Interviewer: An aspartate sits on a loop near a strand of our target, an RxLR effector protein from Alphaproteobacteria.

The target sequence: MSFFKATSERKSAPITQKDALRQKRLAHEQAQKDAGIWGDMAVGQITRDNKIFLHHWKGYALTDLFTLANKKPREMTQGEHDALVAWLKSDAYEGFTQSFVAWNISNAEALRVKNEHLEKHRSNGLEVINPA

The starting minibinder: MERKSFDLEEFYKALKSKDYEKLEELGFIVIEKIYKGDREIYFIYDIDTGNFMIVEYDIDKKKVKIIKEEELPNLSFEEMLEKIKKVKSE

Predicted structure:
């Protein structure tokens, strides 16, 4: 079944479907621009059990956790990176989930979203790995 | 054949090498990744089709397996991100 689907069932999405998806993304982009929050930043989270780490970066792609541990991203403070690395090693890089929180936002909005999530989790009694 | 079957070898190579920028160049965005010790589970959005895939990578055997494909033709990336959060990470 998947072999048939992968090799011969569909060559590409119909042009009207691609256009509809593009128009939807453009409309979302324009709404963010109108609200002053559009940009090239992302916010992501790393979670395990009741623990969470928030970070932001420029780009579309997540960075593998082993790569993050070996090289601090520019947007991350040394204190944040040290805490992240210690956490990842203490649980042997197992059981972690890495996901997006926000995508295609401005630097100011990324900081606002990151800080908002950190405050929410701290007030809810979750263990926030980011230094206070 | 300009879709998934044409790009499968590059897709597998990029995923095995953790080159998620290359995956994005191929039209695939890693939305979420779960680290399960001997396996990695990926939730991937296909920009061209609006579909998402759940992909399992067996680290020891170096084998990639597409577990599920779901067609979500009317969702933007942002809507897809919210839906993936509801479908439950594994």
């Amino acid at each position: 079944m998947s072999f048939f689907k992968a090799t011969s069932e569909r060559k590409s999405a119909p042009i009207t479907q691609k256009d509809a998806l593009r128009q939807k993304r453009l409309a979302h982009e324009q709404a963010q621009k109108d609200a002053g929050i559009w940009g090239d930043m992302a916010v992501g989270q790393i979670t395990r059990d009741n623990k969470i780490f928030l970070h932001h970066w420029k780009g579309y792609a997540l960075t593998d956790l082993f790569t993050l541990a070996n090289k601090k991203p520019r947007e991350m403070t040394q204190g944040e990176h040290d805490a992240l690395v210690a956490w990842l090693k203490s649980d042997a890089y197992e059981g972690f989930t890495q996901s997006f929180v926000a995508w295609n936002i401005s630097n100011a909005e990324a900081l606002r979203v990151k800080n908002e999530h950190l405050e929410k989790h701290r007030s809810n009694g979750l263990e926030v790995i980011n230094p206070a | 054949m300009e879709r998934k079957s044409f790009d499968l070898e590059e897709f597998y190579k990029a995923l095995k090498s953790k080159d998620y920028e290359k995956l994005e160049e191929l039209g695939f965005i890693v939305i979420e990744k779960i680290y399960k010790g001997d396996r990695e589970i990926y939730f991937i959005y296909d920009i061209d089709t609006g579909n998402f895939m759940i992909v399992e990578y067996d680290i020891d055997k170096k084998k990639v397996k597409i577990i599920k494909e779901e067609e979500l033709p009317n969702l933007s990336f942002e809507e897809m991100l919210e839906k993936i959060k509801k479908v439950k990470s594994e």

How does the binder meet that aspartate?

Designer: Target Asp64 forms salt bridges with binder Lys18 and Lys33 and a hydrogen bond with binder Tyr35, while the binder's first strand pairs with target Gly95 to Phe100. Every structure here is predicted, and every binding outcome is computed from those models rather than measured.

Interviewer: Binder Glu32, on that strand, rests against target Thr97 and Ser99; binder Glu69 grazes target Lys5. Is Glu32Lys with Glu69Leu deleterious to binding?

Designer: Yes, severely so in the prediction. Lys32 keeps the same neighbours and Leu69 has none, but the binder shifts and its Tyr35 loses the hydrogen bond to target Asp64, which may explain the drop.

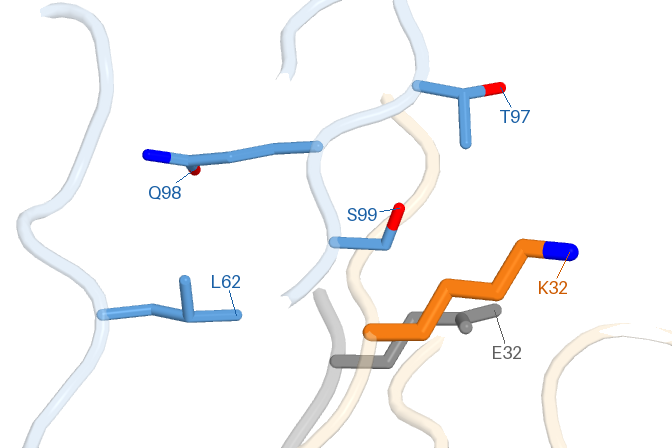
Glu32Lys near target Thr97 and Ser99, with the old side chain gray, the new one orange and target residues blue. These views use one predicted model apiece and draw its polar contacts as dashes; the text counts only contacts that most of the models share.

Interviewer: Binder Tyr20 and Val30 lightly touch the target around Leu62, and binder Gly37 brushes target Glu94. Would you expect Tyr20Val, Val30Leu and Gly37Asn to loosen the hold?

Designer: Yes, greatly; the prediction finds no reliable placement. Losing an aromatic ring or a flexible loop glycine might disturb the fold.

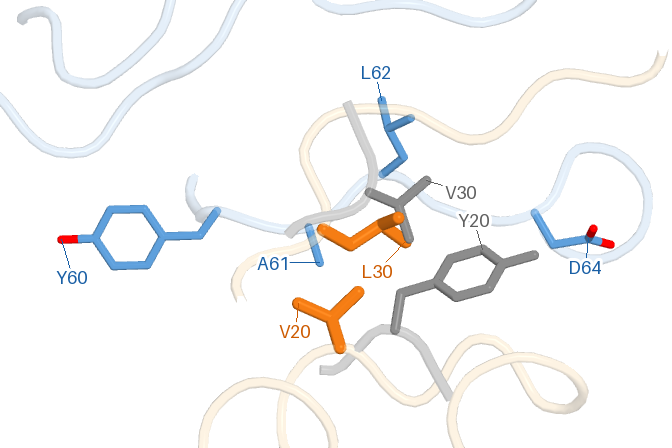
Tyr20Val and Val30Leu, overlaid on the earlier pose, near target Leu62 and Asp64.

Interviewer: Binder Glu40 lies near the similarly charged target Asp64, binder Asp48 skims target Ala13, Lys18 and Leu21, and binder Glu71 has no partner. Do Glu40Gln, Asp48Arg and Glu71Arg strengthen or weaken binding?

Designer: They are predicted to weaken it. Gln40 removes the repulsion and Arg48 leans on target Leu21, but the pose moves and binder Tyr35 again loses its bond to target Asp64. Arginine may suit that basic target helix poorly.

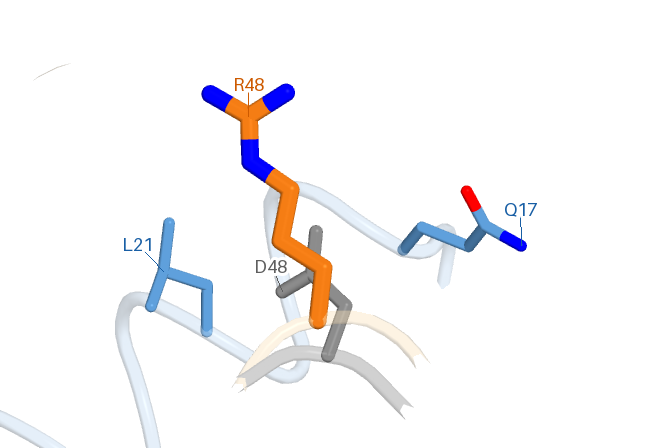
Asp48Arg near target Gln17 and Leu21, with the old binder overlaid on the new pose.

Interviewer: Binder Ser5 has no steady contact, while binder Tyr35 hydrogen-bonds to target Asp64, Leu65 and Gln98 and nestles against Phe66 and Phe96. Is Ser5Val with Tyr35Arg an improvement or a regression?

Designer: A large predicted regression, with no trustworthy pose. Arginine probably cannot replace a ring that both packs and positions a hydroxyl, though the two mutations aren't separated.

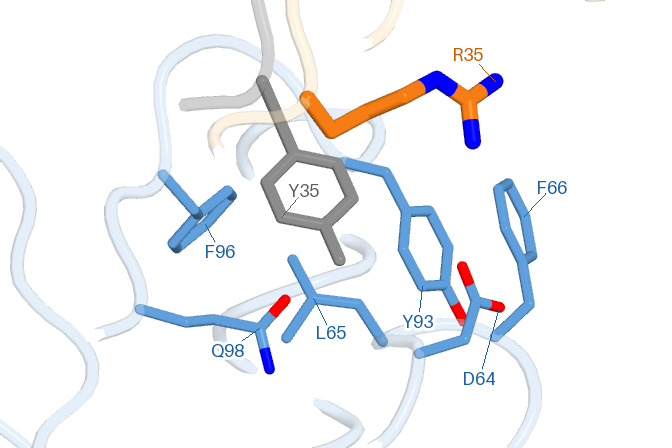
Tyr35Arg among target Asp64, Leu65, Phe66, Phe96 and Gln98.

Interviewer: Along the binder's first strand, Ile29 touches target Trp103, while Glu32 and Ile34 share target Thr97. Tell me what Ile29Trp, Glu32Gln and Ile34Phe do to affinity.

Designer: They sharply lower predicted affinity, leaving the placement uncertain. Two bulkier rings may crowd the paired strands.

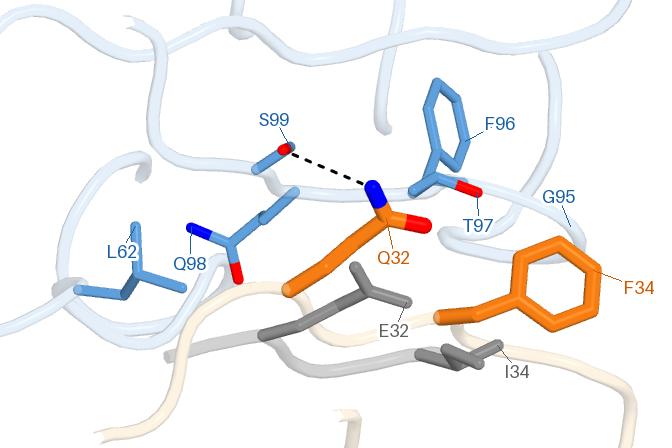
Glu32Gln and Ile34Phe opposite target Gly95 to Ser99.

Interviewer: In a binder loop, Ile47 grazes target Leu21 and Arg25, and Thr49 bonds through its backbone to target Gln17. Ile47Lys with Thr49Glu: keep or toss?

Designer: Keep; predicted binding improves, and this becomes the working design. In a shifted pose, Glu49 forms a salt bridge with target Lys18 and hydrogen bonds with target Ser12 and Ala13. The Lys47 backbone bonds to target Arg25, and binder Glu69 pairs with target Arg10. An acid plausibly suits this positive patch.

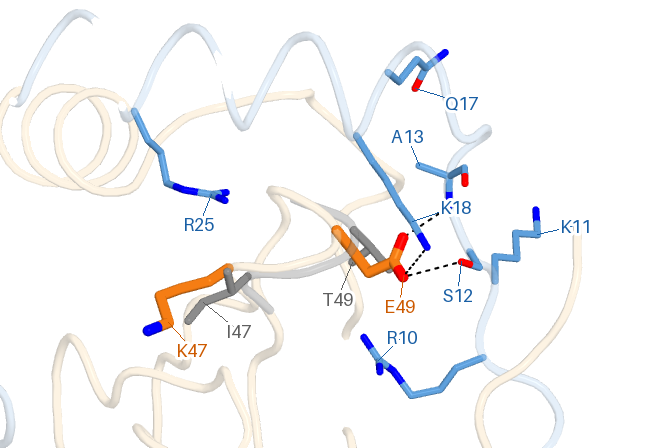
Thr49Glu and Ile47Lys near target Ser12, Ala13, Lys18 and Arg25.

Interviewer: Binder Glu24 rests on target Tyr60, while binder Phe28 and Gly50 just reach target Arg10 and Leu21, respectively. Are Glu24Gln, Phe28Ile and Gly50Ser deleterious?

Designer: Yes, predicted binding falls far below the working design's. Gln24 keeps its partner and adds a backbone bond to target Arg25, but Ile28 and Ser50 make no lasting contact. The binder shifts, and its Tyr35 and Glu49 lose bonds to target Asp64 and Ser12, a likely cost.

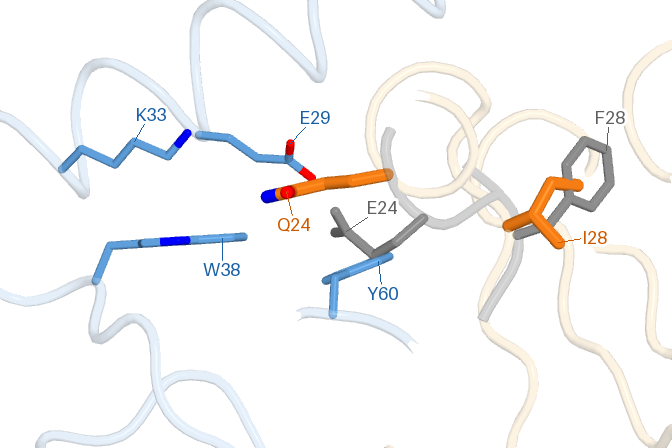
Glu24Gln and Phe28Ile near target Glu29 and Tyr60, with the old binder overlaid on the new pose.

Interviewer: Binder Ser5 is still free, and binder Glu32 still meets target Thr97 and Ser99. Would Ser5Leu with Glu32Lys loosen the hold?

Designer: Yes, the modelled hold loosens. Leu5 reaches target Thr7 and Lys32 retains both neighbours, so the contacts don't explain it.

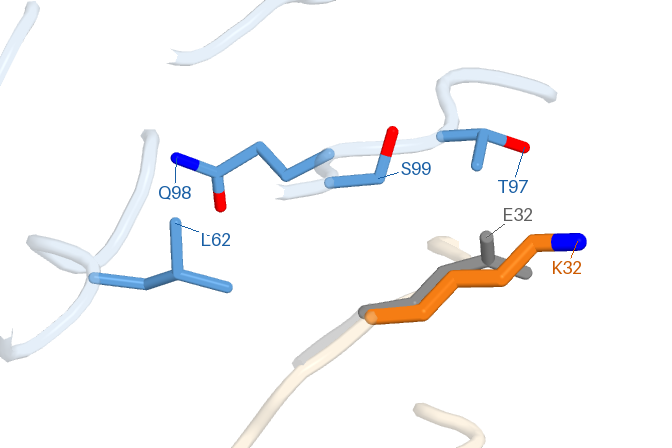
Glu32Lys beside target Thr97, Gln98 and Ser99.

Interviewer: Take that same Glu32, plus binder Glu49, which holds target Ser12, Ala13 and Lys18. Does Glu32Asp with Glu49Gly strengthen or weaken binding?

Designer: It is predicted to weaken it greatly, and no dependable pose emerges. Glycine cannot make the salt bridge, a plausible cause, although shortening residue 32 may also matter.

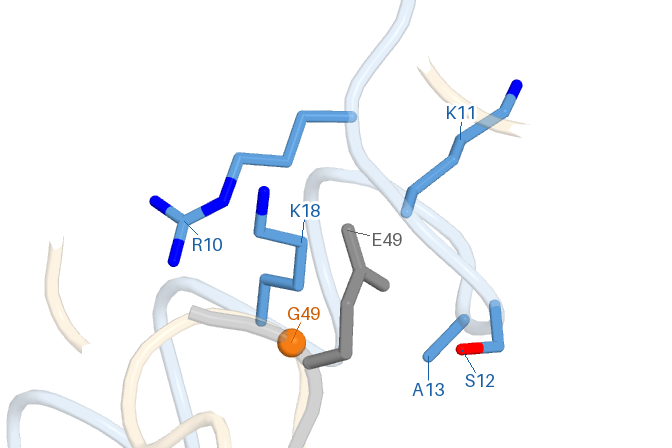
Glu49Gly near target Ser12, Ala13 and Lys18.

Interviewer: On the binder, Glu9 has no partner, Glu24 touches target Tyr60, and Ile31 pairs backbones with target Phe100. Are Glu9Gln, Glu24Asp and Ile31Leu an improvement or a regression?

Designer: A predicted regression. Gln9 stays free and Leu31 keeps the pairing, but the shorter Asp24 hardly reaches target Tyr60, and binder Lys18 loses its salt bridge to target Asp64. Those losses may outweigh packing gained elsewhere.

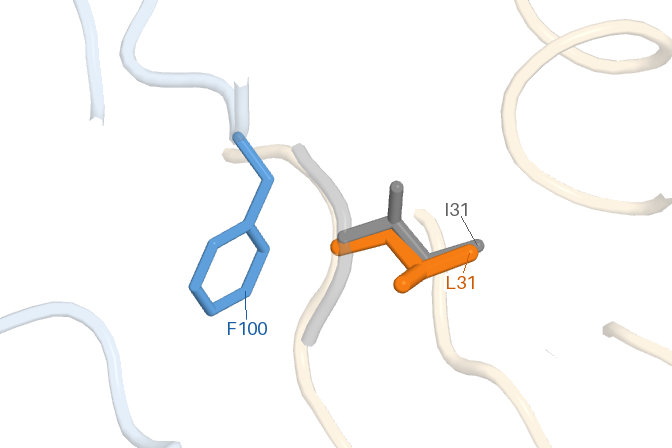
Ile31Leu beside target Phe100.

Interviewer: Binder Lys4 brushes target Arg10 and Ser12, binder Glu71 brushes target Lys11, and binder Asp60 lacks steady contact. Tell me what Lys4Leu, Asp60Asn and Glu71Lys do to affinity.

Designer: They raise predicted affinity, and all three join the working design. Leu4 only grazes target Ile15 and the others make no steady contact, so the effect seems indirect. As the pose shifts, binder Asp46 pairs with target Lys18 and binder Tyr20 settles on target Leu62, though binder Glu49 loses some contacts. Removing a positive charge near target Arg10 might help.

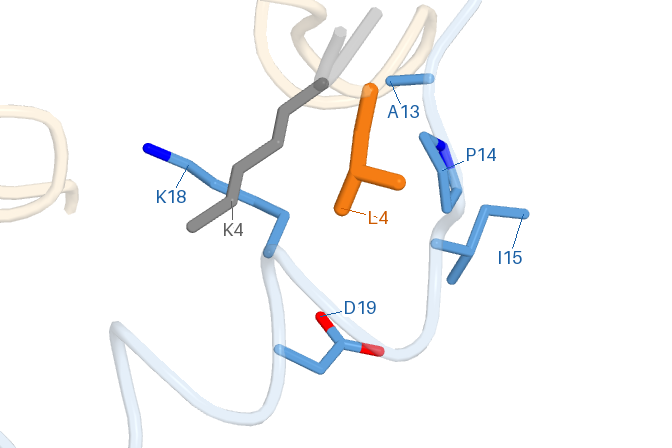
Lys4Leu near target Pro14 and Ile15, with the old binder overlaid on the new pose.

Interviewer: Near the binder's start, Glu2 lies against target Ala13 and Pro14, and Leu4 skims target Ile15. Glu2Val with Leu4Ile: keep or toss?

Designer: Either; predicted binding is about the same, so the working design stays. Neither new residue holds the target, suggesting those contacts contribute little.

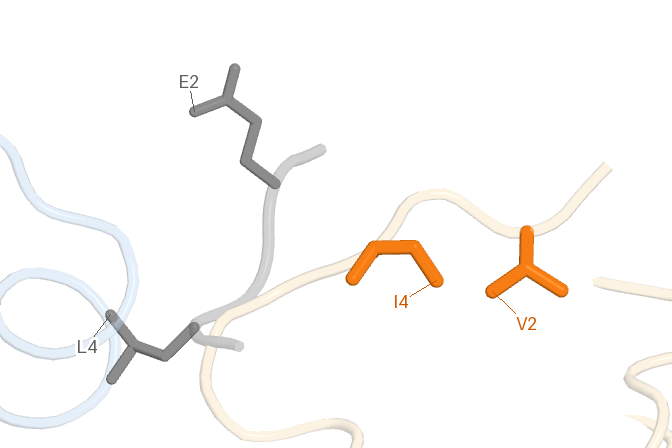
Glu2Val and Leu4Ile, with the old binder overlaid on the new pose and no target residue close enough to draw.

Interviewer: Binder Ile66 leans on target Arg10, and Phe77, on the binder's third helix, sits against target Phe100, Ala102 and Trp103. Is Ile66Glu with Phe77Tyr deleterious?

Designer: Yes, strongly so in the prediction. Glu66 loses contact, Tyr77 retains only target Trp103, and the shifted binder loses its Asp46 salt bridge. A hydroxyl may fit that hydrophobic patch badly, but either mutation could be responsible.

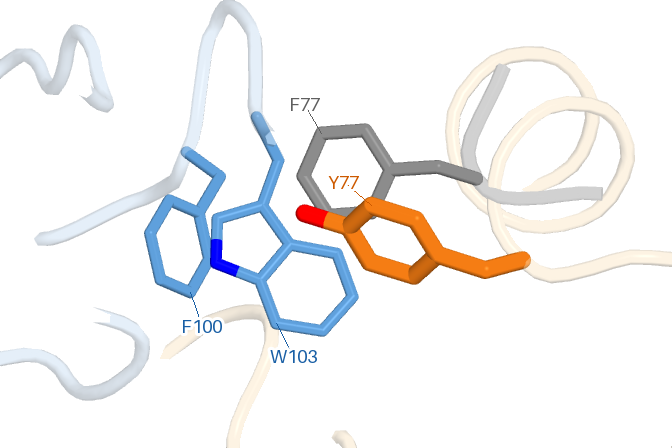
Phe77Tyr near target Phe100 and Trp103, with the old binder overlaid on the new pose.

Interviewer: Return to binder Glu2 and Leu4, beside target Ala13 to Ile15. Would Glu2Ile with Leu4Pro loosen the hold?

Designer: No, the expected hold is essentially unchanged, and neither is carried forward. Both lose contact, and tolerance of proline suggests this end needs no precise shape.

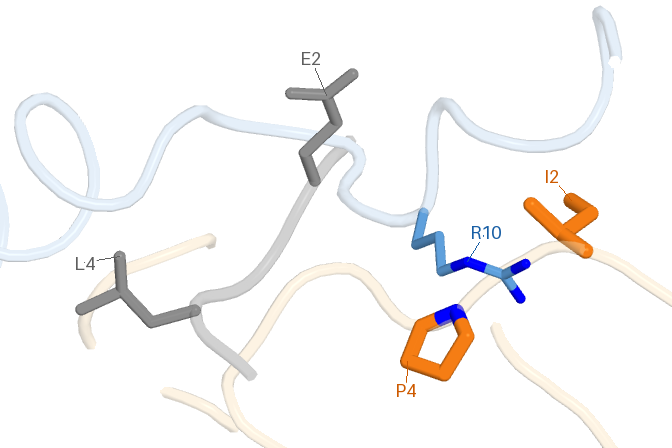
Leu4Pro and Glu2Ile near target Arg10, with the old binder overlaid on the new pose.

Interviewer: Besides that Glu2, binder Arg3 grazes target Lys18, and binder Val64 has no partner. Do Glu2Ile, Arg3Pro and Val64Ala strengthen or weaken binding?

Designer: Neither; predicted binding stays about level, and the working design stands. None of the three holds the target, again suggesting the tail's contacts are dispensable.

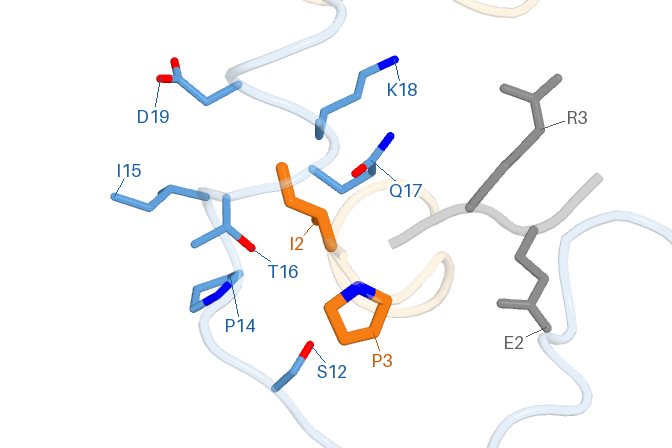
Glu2Ile and Arg3Pro near target Pro14 and Lys18, with the old binder overlaid on the new pose.

Interviewer: Binder Asp48 now forms salt bridges with target Lys18 and Arg25, binder Ile34 rests on target Thr97, and binder Lys65 is free. Are Ile34Thr, Asp48Tyr and Lys65Val an improvement or a regression?

Designer: A predicted regression. Thr34 hydrogen-bonds to target Thr97, Tyr48 lies along target Leu21, Lys24 and Arg25, and Val65 stays free. The new contacts probably cannot repay the salt bridges lost at binder positions 46 and 48.

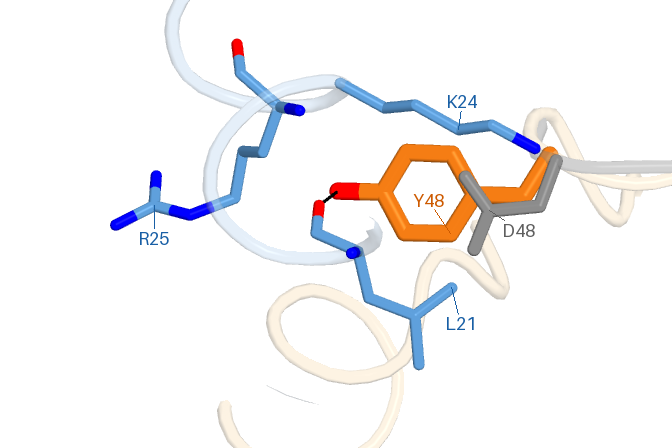
Asp48Tyr near target Leu21, Lys24 and Arg25, with the old binder overlaid on the new pose.

Interviewer: Which design comes out best?

Designer: The one carrying Lys4Leu, Ile47Lys, Thr49Glu, Asp60Asn and Glu71Lys. It has a confidently modelled interface and is predicted to bind far better than the start.

Its sequence: MERLSFDLEEFYKALKSKDYEKLEELGFIVIEKIYKGDREIYFIYDKDEGNFMIVEYDINKKKVKIIKEEKLPNLSFEEMLEKIKKVKSE

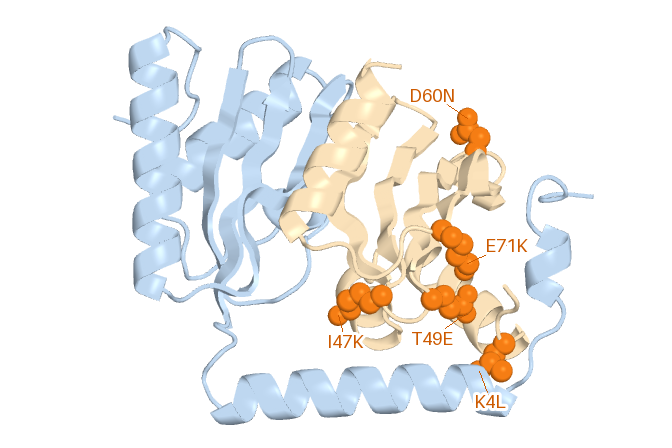
The final complex, target pale blue and binder pale orange, with mutated side chains as orange spheres.

Interviewer: What does this target want from a binder?

Designer: The predictions favor a strand, binder positions 31 to 35, paired with target Gly95 to Phe100, with binder Tyr35, Lys33 and Lys18 gathered around target Asp64. They favor acids at binder 46, 48 and 49 facing target Lys18 and Arg25, another at 69 facing target Arg10, and hydrophobic binder Ile29 and Phe77 against target Phe100. Binder positions 2 to 4 tolerate change.

They disfavor replacing binder Tyr35, adding bulk to the paired strand, removing the loop acids, or making binder positions 66 and 77 more polar. Every mutant replacing binder Glu32 also fares worse. Since no mutation appears alone, each of these preferences remains an inference.